Design review of a minibinder for a Bacteroidales 3'-5' exonuclease

A phenylalanine on a loop was the landmark of this site on the Bacteroidales 3'-5' exonuclease, and both helices of a 64-residue minibinder lay against it. Every structure and outcome described here is a computed prediction, with no binding measurement behind it.

Target sequence: MTFKAKIEASEIERLSVAEFGGEICVIDHISEEYFKAVEYLKKQKILGFDTETKPTFTANERRNRVALLQLSGDDKAFIFRLIKLGIPDDLAKILSNARIKKVGAAVHDDIRGLQHYKQFVAKGFVDLQKIGKDYGIEEKSVRKMAGIILNLRVSKSQQLSNWESNELSHGQIQYAAIDAWACREMYVKLIAEKAKVEENPKAKVEEKPNTKAKAKQKETICQ

Starting binder: NFEKLLKEFLQEMKEMVQALEENLEDLKKRGDDDEEDRAMLIAMFVKAMEKALKKFIKKVEAEQ

This is the structural model for those sequences.
């Protein structure tokens, strides 16, 4: 078996911390940075995908609207603040482009949340929870799948934070970008491992998956 | 009137419990359904309930 079915929290804690060394841009309005982001994203074949929503329990607060859309290539990640930006047409075209894979975990509800901003036909979405089963992986969370597939520790410390705050903290920005980026890297790893198995079925028993964890580099945030 | 205030409070609690159930279901769908994850979400809910209860008590005291 190439990948573990499950992983324990204590095992994850001993893994190297996932770090994204690429450029991270936070975008909350139409700007030069927004257009540069769209041009970069249009050229990618595989993007990591995630969303963030503020948890709320009060009847008087707006509920369940998606606050962030994250799209990541291998060296740049973009965090779109949807409450201010909405989903402009050229961003929606990326979400509807079947030639660009958007890889995430549990993507069905994320897609529905995005569609409250603008109706688009979702194309090219890949759900790691579904394809991971073909590799014997039973864990469903990004944190646990990253431990199994990438041998990396991905934090969940910001998961329940206020994603609608006026300014995102450094920790929120890192968390959001890493979640999207990790999904991309997991998909790349899985399809590379499937290709090896299909060429040499007997070889898979002895081989460990490779990771593309990068050395830490200075983070760049554009707004 | 105390009965009116109490009915409003109970309706607010019902809505907050519904919100908790929705948030717990979201955790389950993402695979973040271990005991620690649920405890964090429940702690946030308990803080929200405490605020709602304090608001209710102040309303009752103002009616006296």
């Amino acid at each position: 078996m190439t990948f573990k079915a499950k992983i324990e929290a204590s095992e994850i804690e001993r893994l190297s911390v996932a770090e994204f060394g690429g450029e991270i841009c936070v975008i909350d309005h139409i700007s030069e940075e927004y257009f540069k982001a769209v041009e970069y994203l249009k050229k990618q074949k595989i993007l990591g995908f995630d969303t963030e929503t503020k948890p709320t329990f009060t009847a008087n607060e707006r509920r369940n609207r998606v606050a962030l859309l994250q799209l990541s290539g291998d060296d740049k990640a973009f965090i779109f603040r949807l409450i201010k930006l909405g989903i402009p047409d050229d961003l929606a075209k990326i979400l509807s482009n079947a030639r660009i894979k958007k890889v995430g975990a549990a993507v069905h509800d994320d897609i529905r949340g995005l569609q409250h901003y603008k109706q688009f036909v979702a194309k090219g979405f890949v759900d790691l929870q579904k394809i991971g089963k073909d590799y014997g992986i039973e864990e469903k969370s990004v944190r646990k799948m990253a431990g199994i597939i990438l041998n990396l520790r991905v934090s969940k410390s910001q998961q329940l934070s206020n994603w609608e705050s006026n300014e995102l903290s450094h920790g929120q920005i890192q968390y959001a970008a890493i979640d999207a980026w990790a999904c991309r890297e997991m998909y790349v790893k899985l399809i590379a491992e499937k290709a090896k198995v299909e060429e040499n079925p007997k070889a898979k028993v002895e081989e460990k998956p490779n990771t593309k964890a990068k050395a830490k580099q200075k983070e760049t945030i554009c707004q | 009137n105390f009965e009116k205030l109490l009915k409003e409070f109970l309706q607010e609690m019902k809505e907050m419990v519904q919100a908790l159930e929705e948030n717990l279901e979201d955790l389950k769908k993402r695979g973040d359904d271990d005991e620690e994850d649920r405890a964090m979400l429940i702690a946030m809910f308990v803080k929200a309930m405490e605020k709602a209860l304090k608001k209710f008590i102040k309303k009752v005291e103002a009616e006296q």

That phenylalanine, target F57, was surrounded by binder M16, A19, L20 and N23 from helix 1 and L41, M44, F45 and A48 from helix 2. Around the binder's turn the interface was polar: K29 paired with target D109, R30 with target D50 and D110, and D34 and D37 with target K156. Each variant was made from the working design, the best so far, and compared with it. All mutations were in the binder.

Upon E15D+A19V+K29T, the complex was predicted to form less readily, and the starting design stayed. T29 kept a backbone hydrogen bond to target Q129 but lost lysine's salt bridge with target D109. V19 still lay against target F57, while D15 lost a faint contact with target A59. The missing charge pair was a plausible cause, though it was not tested alone.

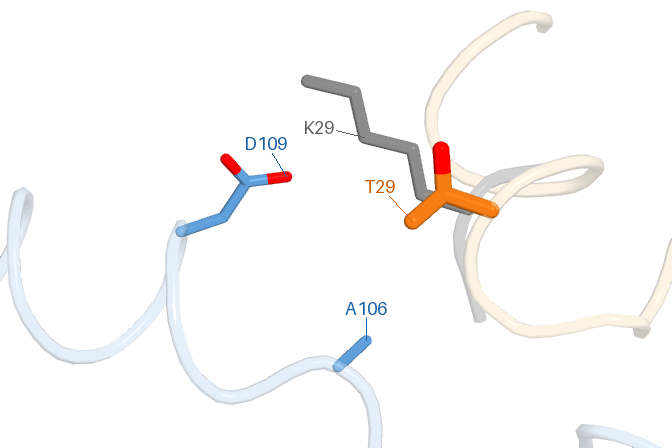
K29T near target A106 and D109, with the old side chain gray, the new one orange and target residues blue. In every panel, a dashed line is a polar contact in that particular model; the text goes by what most predictions agree on, which may be fewer bonds.

D32T+D34N was likely a large setback and was dropped. In the binder's loop, D32 had hydrogen bonded to target Q159 and D34 had paired with target K156. The variant could not be placed reliably on the target, so any harm from removing these negative charges was inferred from the old contacts.

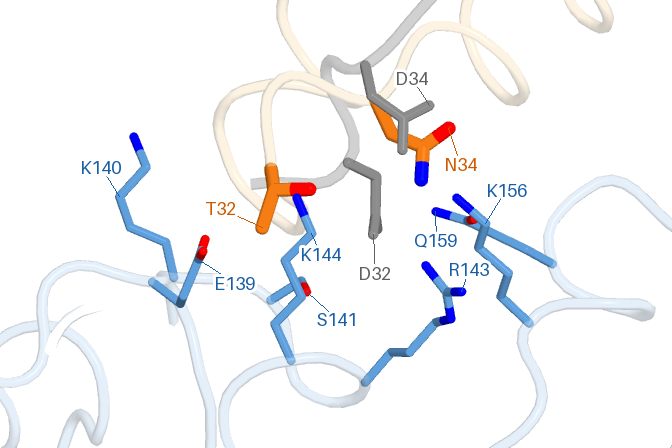
D32T+D34N laid onto the earlier design's pose, near target residues including K156 and Q159.

With E22K+L41P, the modelled association seemed to deteriorate sharply, and neither mutation was kept. E22 had only grazed target N64, whereas L41 had rested on target F57 and L160. No dependable binding position emerged. Proline probably both removed that hydrophobic contact and disturbed helix 2, although the charge reversal may have contributed.

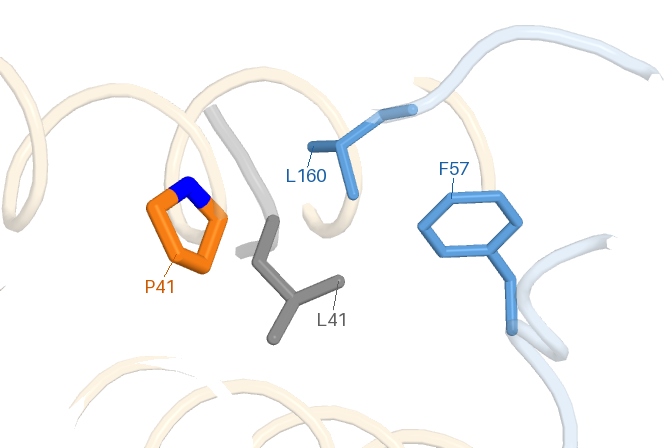
L41P beside target F57 and L160.

When N23W was made, predicted binding went up, and this became the working design. The asparagine in helix 1 had touched target F57, while tryptophan reached T53, K54 and P55 along the same target loop. Its broad ring apparently covered enough surface to outweigh the loss of the salt bridge between binder R30 and target D50.

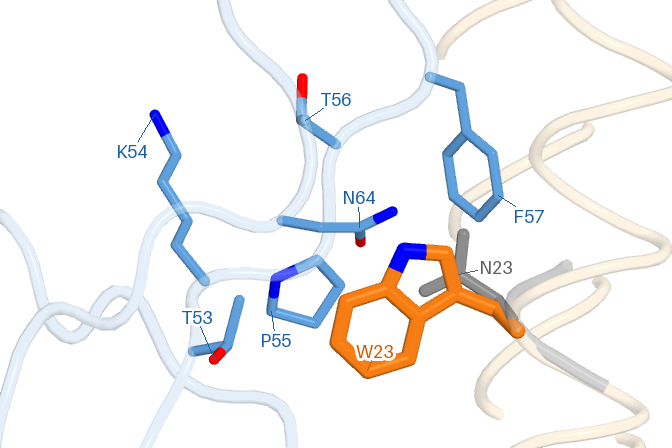
N23W beside target T53 through F57 and N64.

Upon L20Y+D26F+M44L, the complex was expected to form more readily, and all three were carried forward. Y20 stayed on target F57, and L44 kept methionine's contacts with target P55, F57 and L160. F26 found no steady partner, but it removed a negative charge next to target D109, so relief of repulsion may have helped. Binder R30 regained target D50, while binder M40 left target L160. No single mutation could be credited.

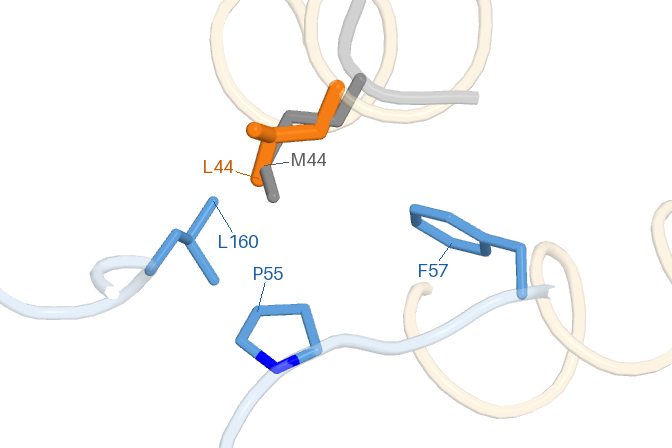
M44L beside target P55, F57 and L160.

D32E+L44F was likely a setback and was not retained. E32 still hydrogen bonded to target Q159, and F44 met target P55, F57 and L160 just as leucine had. Both side chains were larger, but the unchanged contacts did not explain the result.

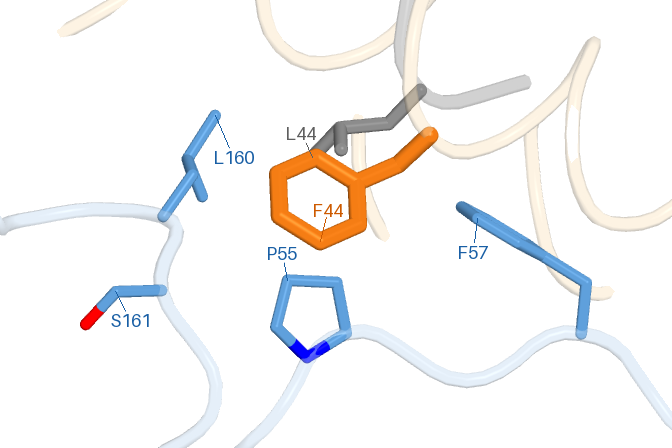
L44F beside target P55, F57, L160 and S161.

With L27K, the computed association seemed to hold, and the working design was left alone. Leucine in helix 1 had only brushed target Q159, and lysine hydrogen bonded to it. Elsewhere, binder F26 and M40 settled against target D109 and L160 respectively, while binder D37 lost its packing against target K156. The exchange brought no clear gain.

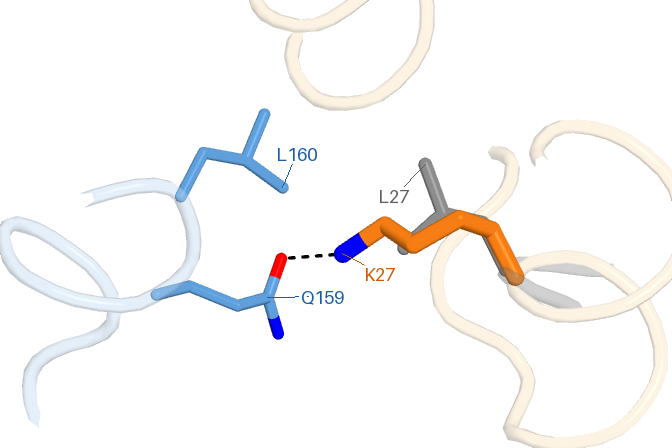
L27K beside target Q159 and L160.

When A19M+K29S+D34W was made, predicted binding fell steeply, and the variant was discarded. M19 extended from target F57 to T58 and R63. However, S29 made only a hydrogen bond where lysine had formed a salt bridge with target D109, W34 lost the pairing with target K156, and binder L44 slipped off target F57. The lost charge pairs probably outweighed any added packing.

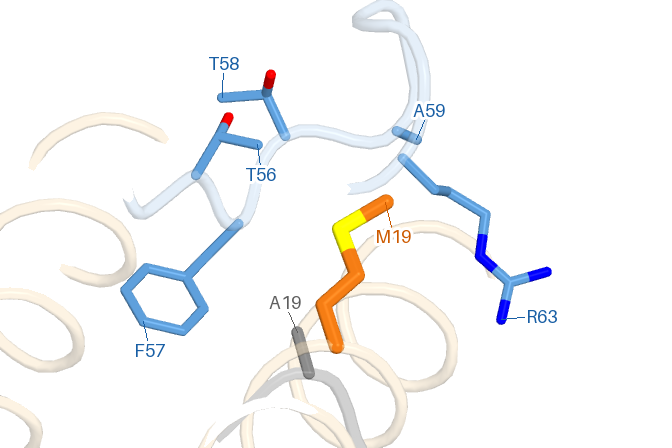
A19M beside target T56, F57, T58, A59 and R63.

Upon E15Y, the complex was predicted to form about as readily, so E15 stayed. Glutamate in helix 1 had scarcely reached target F57 and A59, whereas tyrosine lay against both, and against target T58 and R62. Extra contact at this edge of the site seemed to be worth little.

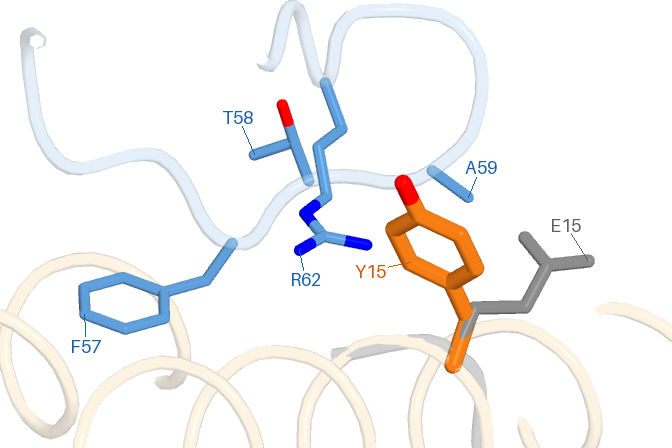
E15Y beside target F57, T58, A59 and R62.

G31D+L44N was likely a major setback and was dropped. Glycine in the binder's loop had made only glancing contacts. D31 pressed against target K140 and S141 but brought its negative charge close to target E139. N44 gave up most of leucine's packing with target P55, F57 and L160. Repulsion, a polar group in a hydrophobic patch, or both could have been responsible.

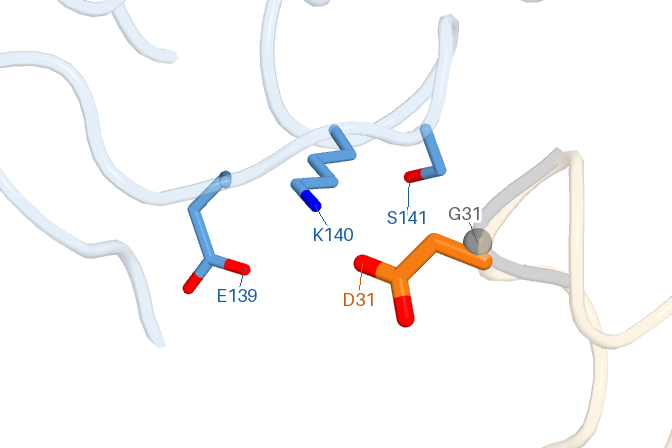
G31D beside target E139, K140 and S141.

With L27F+L44N, the modelled association seemed to deteriorate greatly, and the working design stood. The variant had no trustworthy placement on the target. L27 had hardly touched target Q159, while L44 had sat among target P55, F57 and L160. Another large loss involving N44 cast suspicion on it, though it was never made alone.

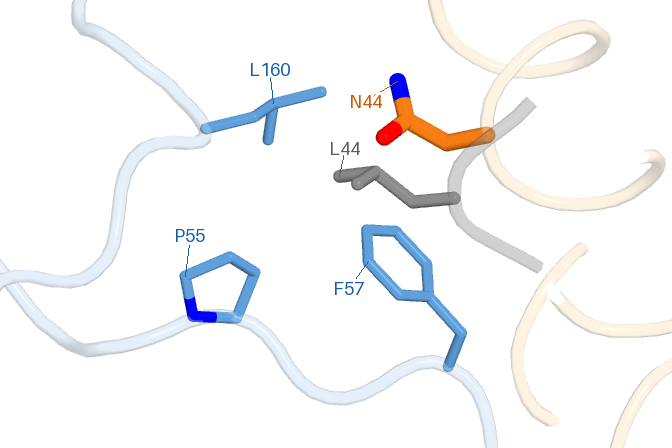
L44N beside target P55, F57 and L160.

When W23N+K28W was made, predicted binding dropped a long way, and neither was kept. W23 had covered target T53, P55 and L160 and hydrogen bonded to target N64. Asparagine instead touched target F57 and bonded to the backbone of target T56. W28 turned a faint contact with target K140 into a backbone hydrogen bond. Given the earlier gain from N23W alone, losing that ring probably explained at least part of the fall.

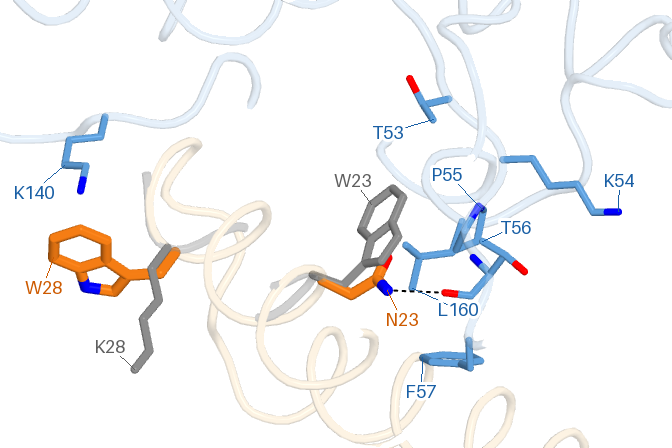
W23N+K28W with target T53 through F57, K140 and L160.

Upon D34E, the complex was computed to form less readily, so D34 stayed. Despite its identical charge, glutamate did not keep the salt bridge with target K156. Binder D32 took up that pairing and met target S141 but lost its hydrogen bond to target Q159, and binder D37 no longer packed against the lysine. The loop seemed sensitive to side-chain length as well as charge.

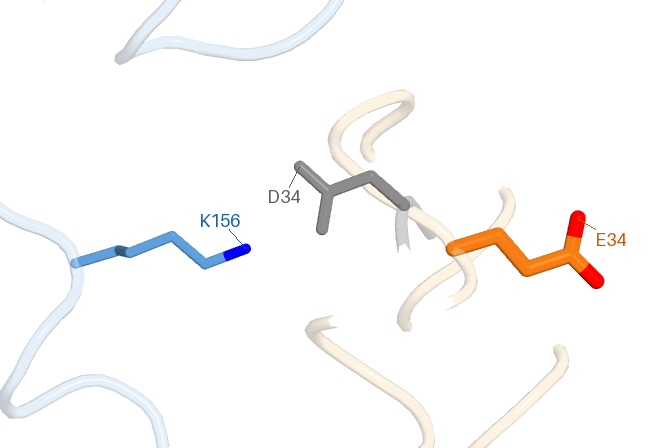
D34E beside target K156.

E36Q+L41D was likely a severe setback and was set aside. In helix 2, E36 had only skimmed target K156, while L41 had lain against target F57 and L160. The variant's position on the target was too uncertain to read new contacts from. Aspartate is costly to strip of water, so placing it against that hydrophobic pair was the more plausible cause, in keeping with the earlier loss when L41 was replaced.

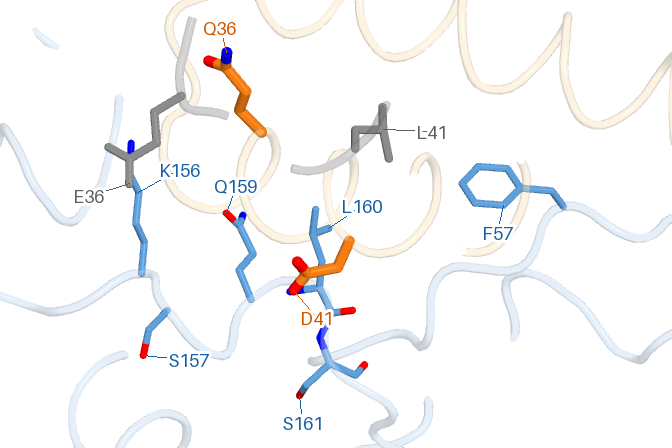
E36Q+L41D laid onto the earlier design's pose, near target residues including F57, K156 and L160.

With K29R+D37T, the modelled association seemed to improve, and this became the working design. R29 preserved the salt bridge with target D109 and the backbone hydrogen bond to target Q129. In helix 2, T37 replaced a salt bridge to target K156 with a hydrogen bond. Binder F26 came to rest on target D109, while binder L44 left target L160. Arginine's broader charged group may have suited the aspartate, but the contacts gave no clear explanation and neither mutation was isolated.

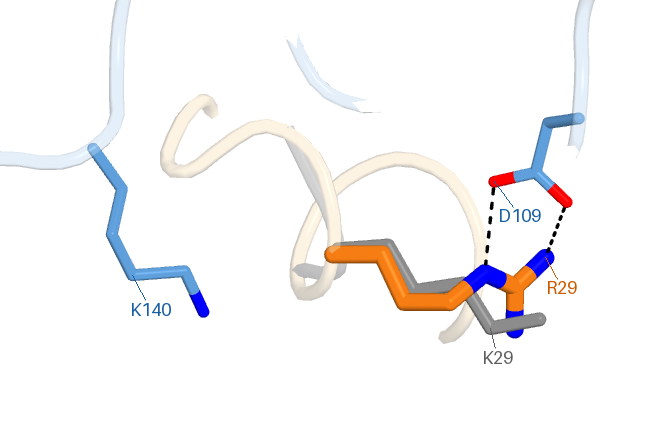
K29R beside target D109 and K140.

When E15D+R30K was made, predicted binding stayed about where it was, and the working design was unchanged. At the end of helix 1, K30 kept the salt bridge with target D110 and lost the one with target D50, but it hydrogen bonded to the backbone of target A105 and lay against target A106. D15 traded glutamate's packing against target A59 for faint contacts. Lysine's new contacts may have made up for the lost pairing.

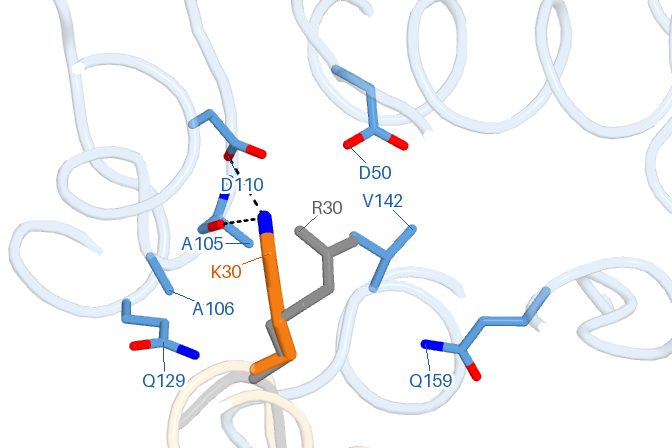
R30K among target residues including D50, A105, A106 and D110.

The best design overall was the one reached with K29R+D37T. It differed from the start by L20Y+N23W+D26F+K29R+D37T+M44L, had a confidently modelled interface, and was predicted to bind far better than the starting binder.

Final binder: NFEKLLKEFLQEMKEMVQAYEEWLEFLKRRGDDDEETRAMLIALFVKAMEKALKKFIKKVEAEQ

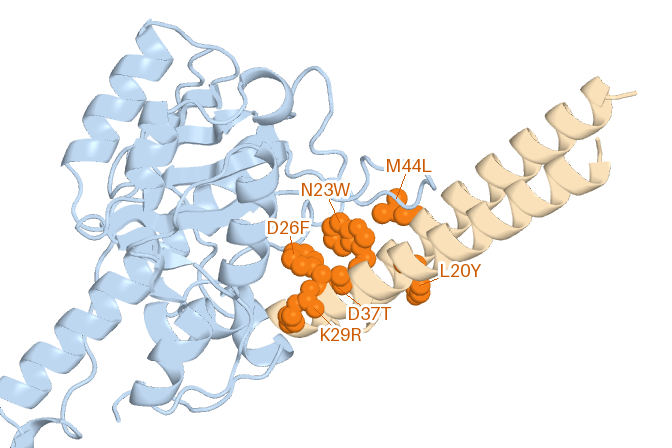
The whole final complex, with the target pale blue, the binder pale orange and the side chains that differ from the start as orange spheres.

The predictions favored a binder that enclosed target F57 and covered nearby P55 and L160 with largely hydrophobic side chains. Binder M16, A19, Y20, L41, L44, F45 and A48 surrounded the phenylalanine, and M40 met target L160. Tryptophan at binder position 23, lying on target T53, P55 and L160, was the only gain traced to a single mutation. Leucine was preferred at binder positions 41 and 44. Variants with proline or aspartate at 41, or asparagine at 44, fared far worse, and one with phenylalanine at 44 fared worse, though each carried a second mutation.

Around the binder's turn, the predictions favored complementary charges: arginine or lysine at 29 for target D109, either of them at 30 for target D110, and aspartate rather than glutamate at 34 for target K156. Binder D32, bonded to target Q159, was best left alone, while position 37 could do without a charge. Short neutral side chains at binder position 29 looked worth avoiding, as did acidic ones at 26 and 31, near target D109 and E139, though that evidence came from combined mutations. Added contacts from binder positions 15 and 27 brought no clear predicted benefit.